# Substitutions in a nanobody against a GspG domain protein

The site poses a problem of mixed chemistry: its β-strands expose aliphatic and aromatic side chains among charged ones, with polar loop residues alongside. A binder that covers the nonpolar surface must also make up for the water it strips from nearby polar groups. The target is the type II secretion system protein GspG C-terminal domain-containing protein of Pseudoalteromonas luteoviolacea, and the binder is a 115-residue nanobody.

Target sequence: MITSLFGNQTDKDVSRVLKIAEALAIYHTKPSNNLADLNALKTLTELHPELLNTVPLDKWGSPFEYRYLTHSPLTFMIYSSGSIRQNNTFTFYLFREENNRFIMAKVES

Starting design: QLQLVESGGGLVQAGGSMRLSCAASRNILFYFMGWHRQAPGKQRELVAKIFIDIIFYADSVKGRFTISRDNTKNTVYLQMNSLKVEDTAVYYCAAQPLNDGTRYWGQGTQVTVSS

Modelled complex:
């Protein structure tokens, strides 16, 4: 864990991002599922509502989005436009696979 | 060290168009890339940002400016249309790597919009 327990635990955005990342991680466990071919969270909700039934919104009401980055190491990110619109800041939650688990980092630019 | 070189600035009449380029000394695929501008006597302000295909525009330029990039040339562009006198500024290219907080800046290029 890269962030403090309470600095990010009081932010509902982190809990929603982790819910999305868990759904993506489960989706990834099936060999026929390819994170690189999944181009939108809405598609995941349509194919696998048992994993993610709706696309969560950030605290400003903007939907979270997903982006595949690399295969080796497997890396994806979750982001939303709310922080960009309100603070002119990209806020990305970067997930990188290590030892059969994903490690999260919050990245702001 | 990442180096950024802006080009394409100059004098243009209001209502005209201009395209700025920012050439990077290495691959920029996983860099946060952006354009900022600073008018005389004002603070530097964000104009547009891009990461991969995720784009942000300042309200003052939405619909008139387009940021894009060509990863094969390690270059970021700013297409500026319907230019206004208020767009007169030095335009700076900025880059920040995904895993490093270090921000790199170009030298800037002057854009002057005459009425």
């Amino acid at each position: 864990m890269i962030t403090s327990l309470f600095g990010n635990q009081t932010d509902k955005d982190v809990s929603r991002v982790l819910k999305i990342a868990e759904a993506l991680a489960i989706y990834h466990t099936k060999p026929s599922n390819n994170l690189a071919d999944l181009n939108a969270l809405k598609t995941l909700t349509e194919l696998h509502p048992e994993l993610l039934n709706t696309v969560p919104l950030d605290k400003w009401g903007s939907p979270f989005e997903y982006r595949y980055l690399t295969h080796s190491p497997l890396t994806f990110m979750i982001y939303s436009s709310g922080s960009i619109r309100q603070n002119n800041t990209f806020t990305f939650y970067l997930f990188r696979e290590e030892n059969n688990r994903f490690i999260m980092a919050k990245v702001e630019s | 060290q990442l180096q950024l070189v802006e080009s394409g600035g100059g004098l243009v009449q209001a209502g005209g168009s201009m395209r700025l380029s920012c050439a990077a000394s290495r691959n920029i695929l996983f860099y946060f890339m952006g354009w900022h501008r600073q008018a005389p006597g004002k603070q530097r302000e964000l104009v547009a940002k891009i990461f991969i295909d995720i784009i942000f525009y300042a309200d003052s330029v939405k619909g008139r400016f387009t940021i894009s990039r060509d990863n094969t040339k390690n270059t970021v562009y700013l297409q500026m249309n319907s230019l206004k006198v208020e767009d007169t500024a030095v335009y700076y290219c900025a880059a920040q790597p995904l895993n490093d907080g270090t921000r790199y800046w170009g030298q800037g290029t002057q854009v002057t919009v005459s009425s």

Numbering is sequential along each chain and follows no antibody scheme. All structures and changes in binding described here are computed, not measured.

Round 1. There is reason to expect that the binder substitutions K49M, F51W and F56P make binding far weaker than at the start. In CDR2, K49 hydrogen bonds to the backbone of target N88 and S109, F51 rests on target M77 and F92, and F56 covers target I84, N88 and F90. The variant has no reliable pose, but methionine cannot make lysine's hydrogen bonds, and proline may distort the backbone.

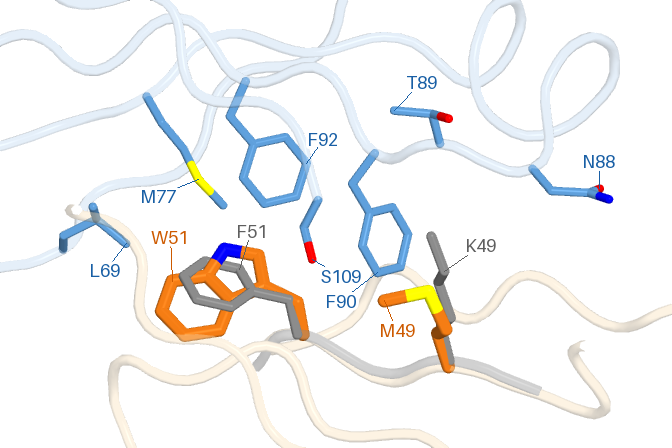
F51W and K49M are overlaid on the earlier pose near target M77, N88 and F92, with old side chains gray, new ones orange and target residues blue. Here and below, any dashes link polar atoms that lie close in one sampled model; a bond that most other predictions lack is treated as absent in the text.

Round 2. Note: F32L, Q96R and R103L are expected to leave the complex about unchanged, so the starting design stays. In a shifted pose, binder L32 keeps target V107 and S109 but gives up F90 and F92. The new arginine bonds to the backbone of target E108 just as glutamine does, and binder position 103 loses only a marginal contact.

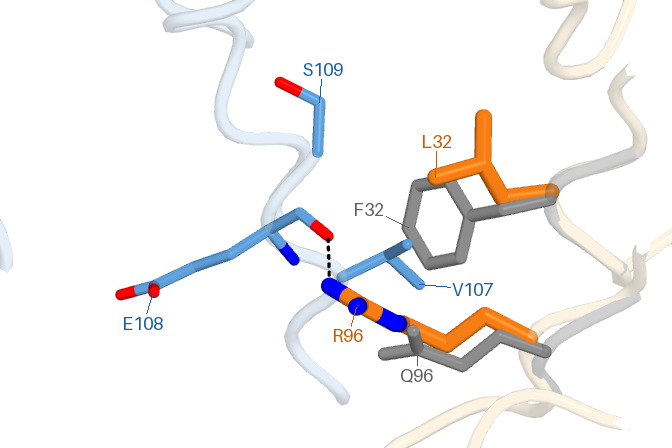
F32L and Q96R appear beside target V107, E108 and S109, with the old binder laid onto the new pose.

Round 3. For the I55T, L98E and D100S variant, the predicted result is a gain in binding, and all three carry forward. Binder T55 grazes target I84 and F90, E98 lies against target L94 as leucine does, and S100 makes no lasting contact. The unchanged binder I52 now meets target L69 and M77, so the benefit may be indirect.

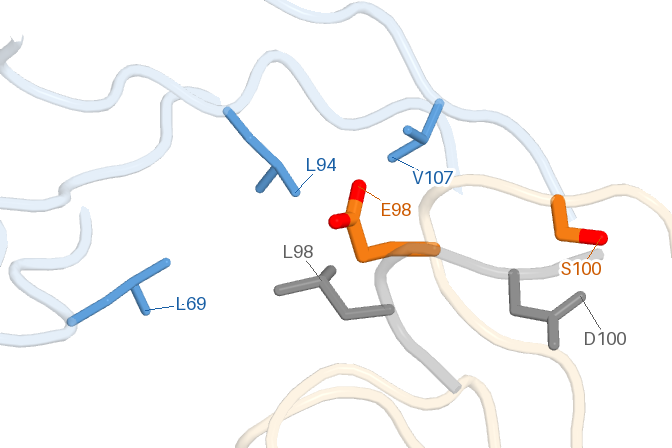
L98E and D100S are shown with target L69, L94 and V107.

Round 4. There is reason to expect that F51I, D53S and E98Y make binding far weaker than in the best design so far. They remove the ring seated on target M77, F90, F92 and L94, and the carboxylate paired with target R67. Either loss could matter, but the variant cannot be placed with confidence.

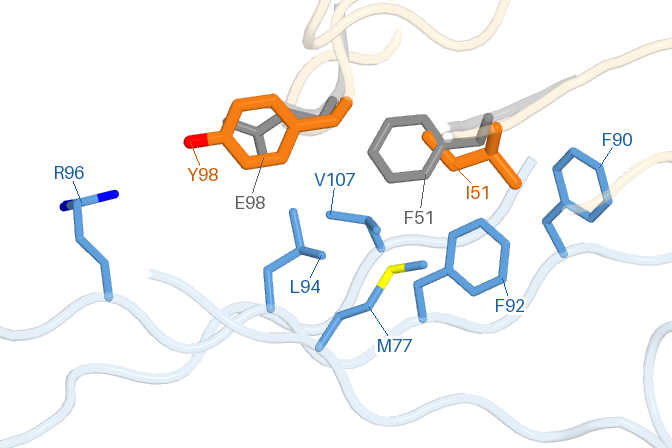
E98Y and F51I are overlaid on the earlier pose near target M77, F92, L94 and R96.

Round 5. Note: F32R, F51R and I54W are expected to weaken the complex greatly. All three original side chains touch target F92 and its nonpolar surroundings. No dependable pose emerges, though burying two charges there would plausibly be costly.

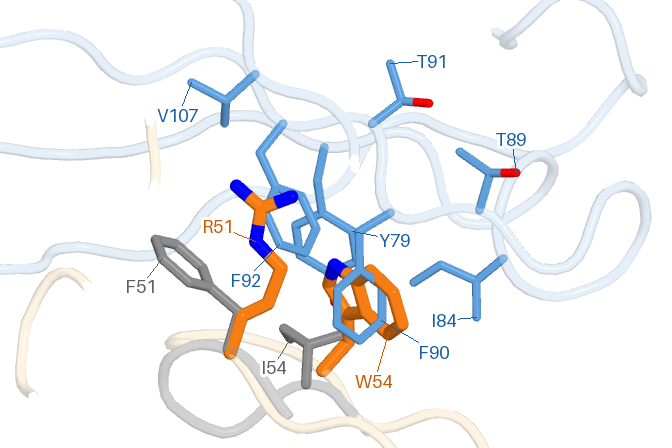
F51R and I54W are overlaid on the earlier pose near target Y79, F90 and F92.

Round 6. Binding is modelled for F51Y, D53G and T55S, and the result is a large loss. Tyrosine brings a hydroxyl to a ring surrounded by nonpolar target residues, while glycine cannot form the salt bridge to target R67. With the pose uncertain, both explanations remain inferences.

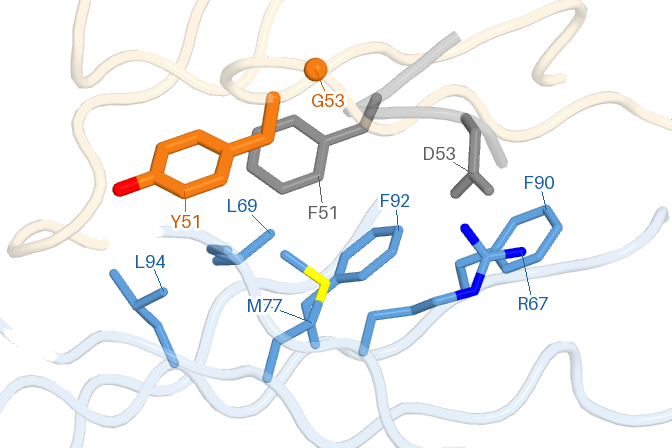
F51Y and D53G are shown with target R67, M77, F92 and L94.

Round 7. There is reason to expect that L29A and F30Y make binding weaker. In CDR1, position 29 loses its faint contact with target T70, and the ring at 30 goes from resting on that threonine to skimming it. Looser packing may account for the loss.

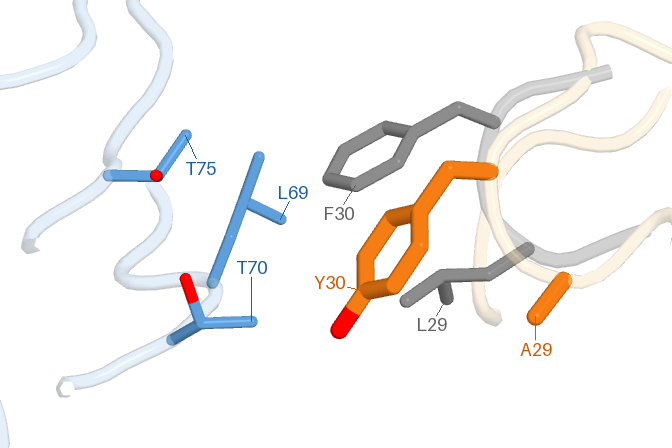
F30Y and L29A are shown with target L69, T70 and T75.

Round 8. Note: F30Y, F32L and I52V are expected to strengthen the complex, and they are kept. The ring at binder position 30 moves from target T70 to L69 and L94. Binder L32 gives up target F92 and V52 only brushes target L69 and M77, but binder F51 gains target V107 and binder I54 gains target F90. F30Y sits differently than in round 7, which suggests that its effect depends on its neighbours.

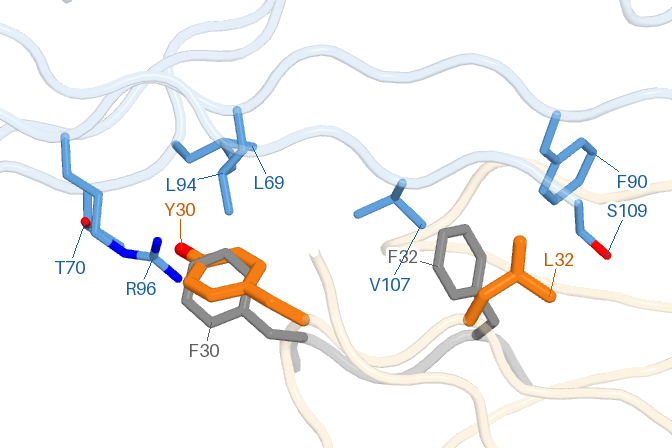
F32L and F30Y are shown with target L69, F90, L94 and V107.

Round 9. For Q96K and P97G, predicted binding shows a gain over the best design so far, and both carry forward. Binder K96 keeps the hydrogen bond to the backbone of target E108 and adds one to that of S109, while G97 comes lightly against target K106 and V107. Lysine suits this acidic chain end, and glycine may let CDR3 settle closer, but their effects cannot be separated.

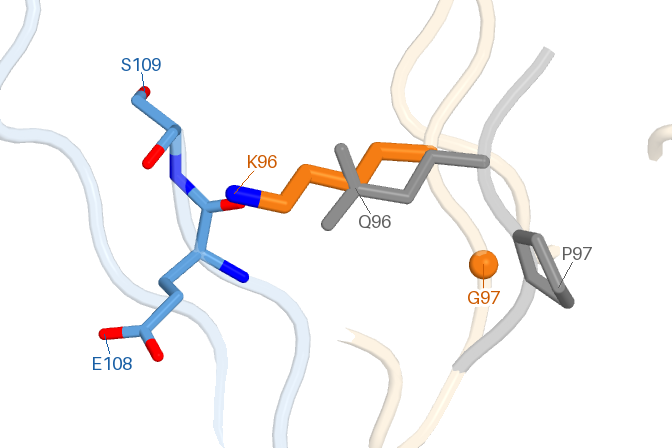
Q96K and P97G are shown with target E108 and S109.

Round 10. There is reason to expect that K49M, F56T and E98W make binding far weaker. Binder position 49 trades hydrogen bonds with target N88 and S109 for contact with F90 and F92, and T56 loses target N87. Binder W98 touches target R96 but cannot keep glutamate's salt bridge to it. Nonpolar contact appears to be a poor replacement for these polar pairings.

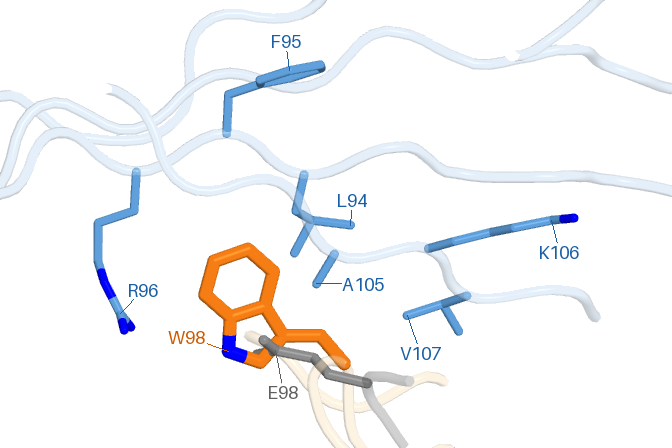
E98W is shown with target L94, R96 and A105.

Round 11. Note: Y30N, K96T and S100F are expected to weaken the complex greatly. Binder N30 keeps target L94 but loses L69 and R96. Binder T96 seems too short to bond to the backbone of target E108 and S109, and the new phenylalanine finds no steady partner.

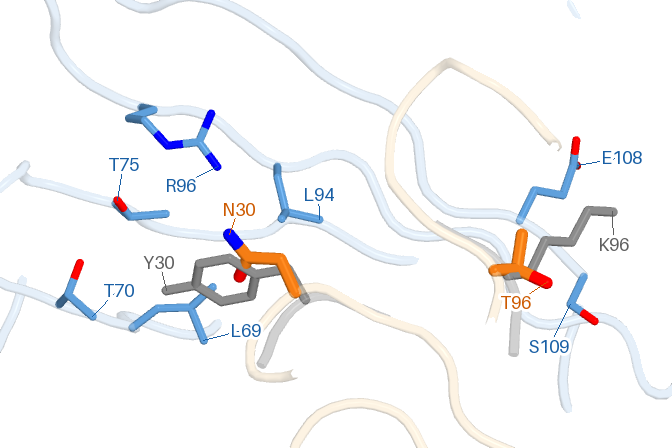
Y30N and K96T are shown with target L69, L94, E108 and S109.

Round 12. Binding is modelled for I54Y and E98Y, and the result is a large loss. Binder Y54 keeps isoleucine's partners and adds hydrogen bonds to target R67 and Y79. However, it also takes over target M77 from binder F51, and Y98 reduces the salt bridge with target R96 to a hydrogen bond. Crowding or the lost charge may outweigh the added contacts.

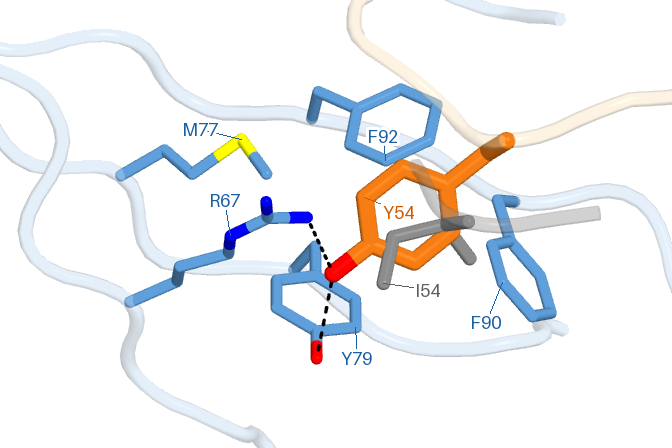
I54Y is shown with target R67, M77, Y79, F90 and F92.

Round 13. There is reason to expect that K49R, N99D and R103Q make binding neither stronger nor weaker, and they are not kept. Binder D99 preserves asparagine's hydrogen bonds to the backbone of target K106, while Q103 stays clear of the target. Binder R49 loses lysine's bonds to target N88 and S109, so its retained charge may count for more than exact geometry.

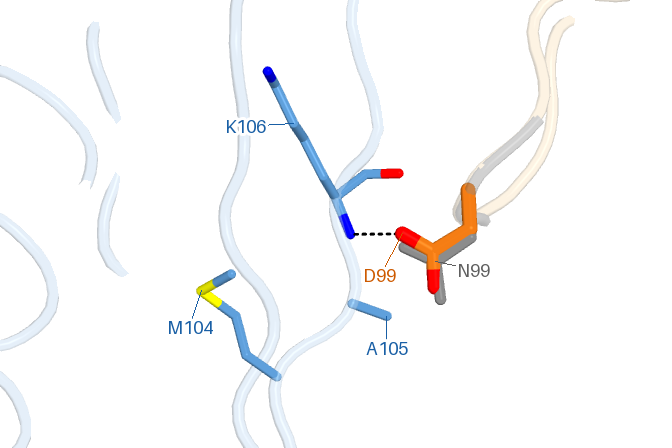
N99D is shown with target M104, A105 and K106.

Round 14. Note: K49G, K96D and N99I are expected to weaken the complex greatly. Both former lysine positions lose hold of the target, and the aspartate may be repelled by target E108. Binder I99 no longer pairs with the backbone of target K106 and only grazes A105.

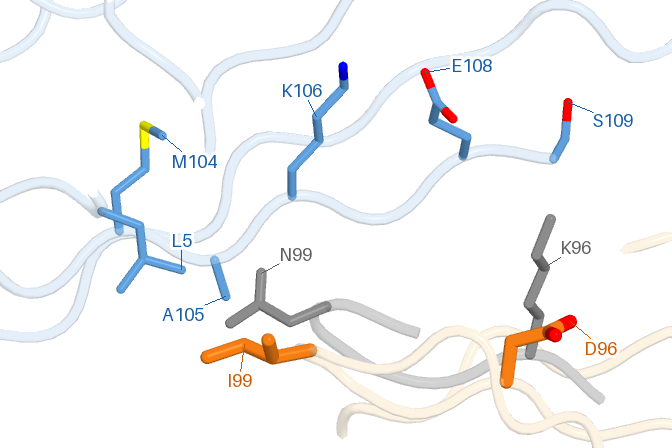
N99I and K96D are shown with target A105, K106, E108 and S109.

Round 15. For V52P, D53T and F56Y, predicted binding shows a loss relative to the best design so far. Binder P52 still meets target L69, and Y56 adds target N88 to N87 and F90. Binder T53 offers target R67 a hydrogen bond in place of a salt bridge, a plausible cause that is not tested alone.

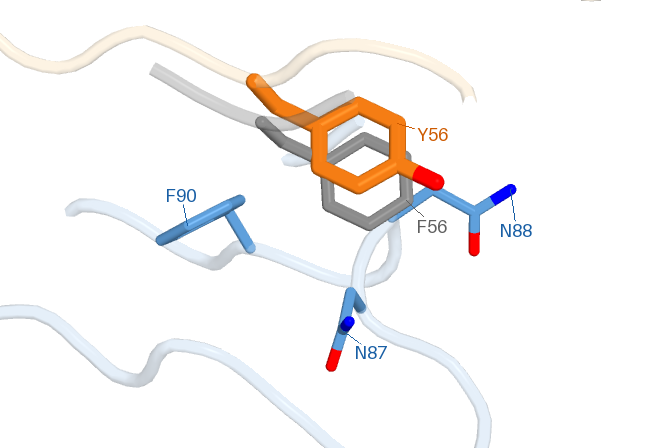
F56Y is shown with target N87, N88 and F90.

Round 16. There is reason to expect that Y30Q, F56S and G97M make binding far weaker. Binder Q30 bonds to target R96 but leaves L69 and L94, S56 bonds to target N88 but leaves N87, and M97 has no stable contact. The new hydrogen bonds apparently do not repay the loss of two rings and a flexible glycine.

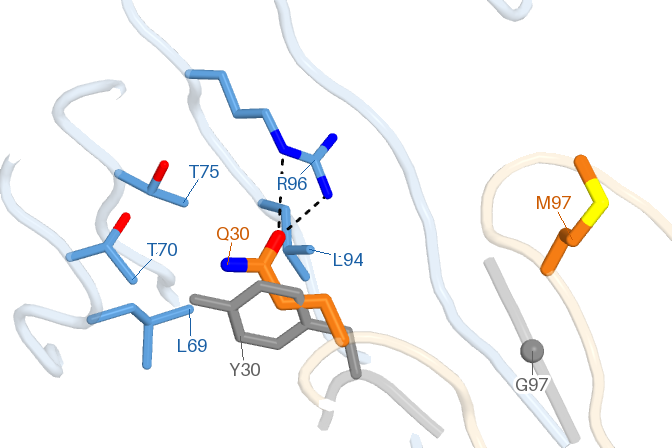
Y30Q and G97M are shown with target L69, L94 and R96.

Round 17. Note: Y30F, E98L and R103L are expected to weaken the complex. Binder F30 and L98 keep their nonpolar partners, and L103 loses only a glancing contact with target S109. Neither position 30 nor 98 still engages target R96, which may explain the decline.

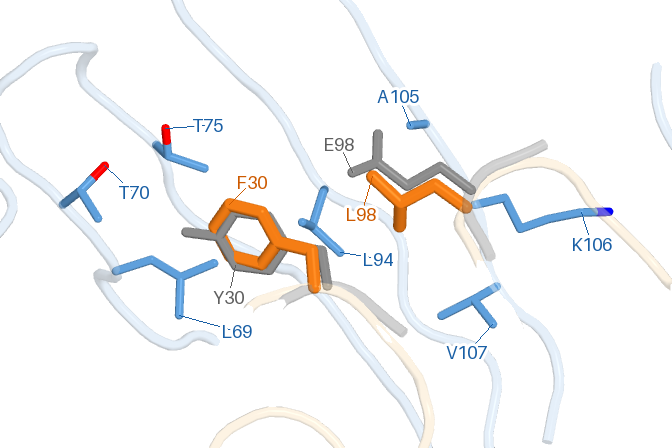
E98L and Y30F are shown with target L69, L94, A105 and V107.

Round 18. Binding is modelled for Y30F, G97A and E98L, and the result is a large loss. Target R96 again loses both partners, binder L98 also misses target A105, and binder A97 makes no lasting contact. This variant differs from the previous one only at positions 97 and 103, so the steeper fall suggests that even a methyl group at 97 disturbs CDR3.

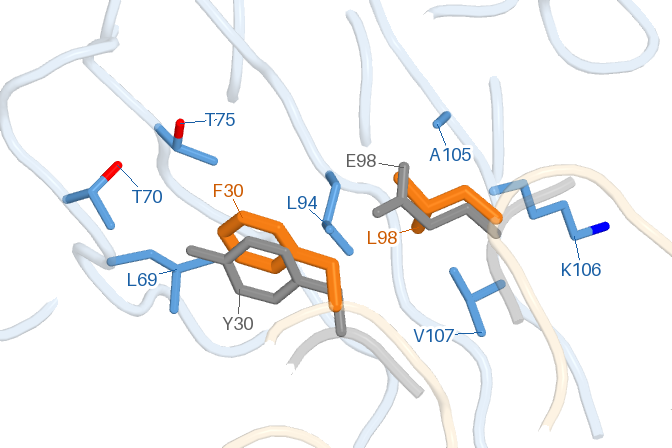
Y30F and E98L are shown with target L69, T75, L94 and V107.

The best design overall comes from round 9 and is predicted to bind far better than the start, with a confidently modelled interface. It carries F30Y, F32L, I52V, I55T, Q96K, P97G, L98E and D100S.

Final design: QLQLVESGGGLVQAGGSMRLSCAASRNILYYLMGWHRQAPGKQRELVAKIFVDITFYADSVKGRFTISRDNTKNTVYLQMNSLKVEDTAVYYCAAKGENSGTRYWGQGTQVTVSS

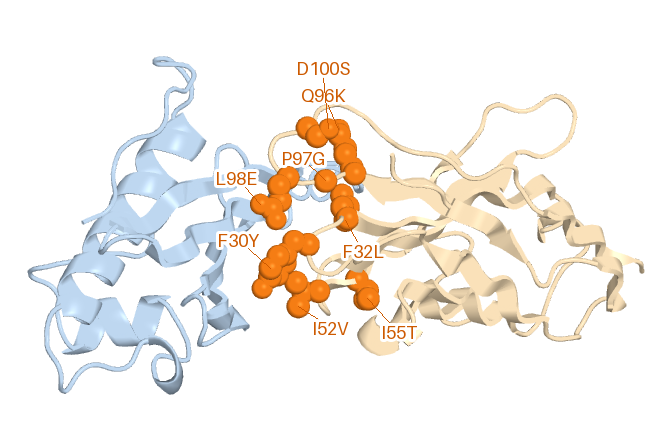
The whole final complex has the target in pale blue, the binder in pale orange and the side chains that differ from the start as orange spheres.

Because substitutions come in groups, preferences at single positions are inferred. The predictions favor a nonpolar centre, with binder F51 on target M77, F92, L94 and V107, and binder I54 on target Y79, F90 and F92. Rings at binder positions 30 and 56 flank it, while smaller aliphatic side chains suffice at 32 and 52.

Around that centre, the predictions favor matched polar groups: binder D53 and E98 against target R67 and R96, and binder K49 and K96 donating hydrogen bonds around target N88, E108 and S109. They also favor glycine at binder position 97, and asparagine or aspartate at 99 to pair with the backbone of target K106. They disfavor variants that replace binder F51, enlarge 54 or 97, remove the flanking rings, or trade the charged side chains for neutral ones.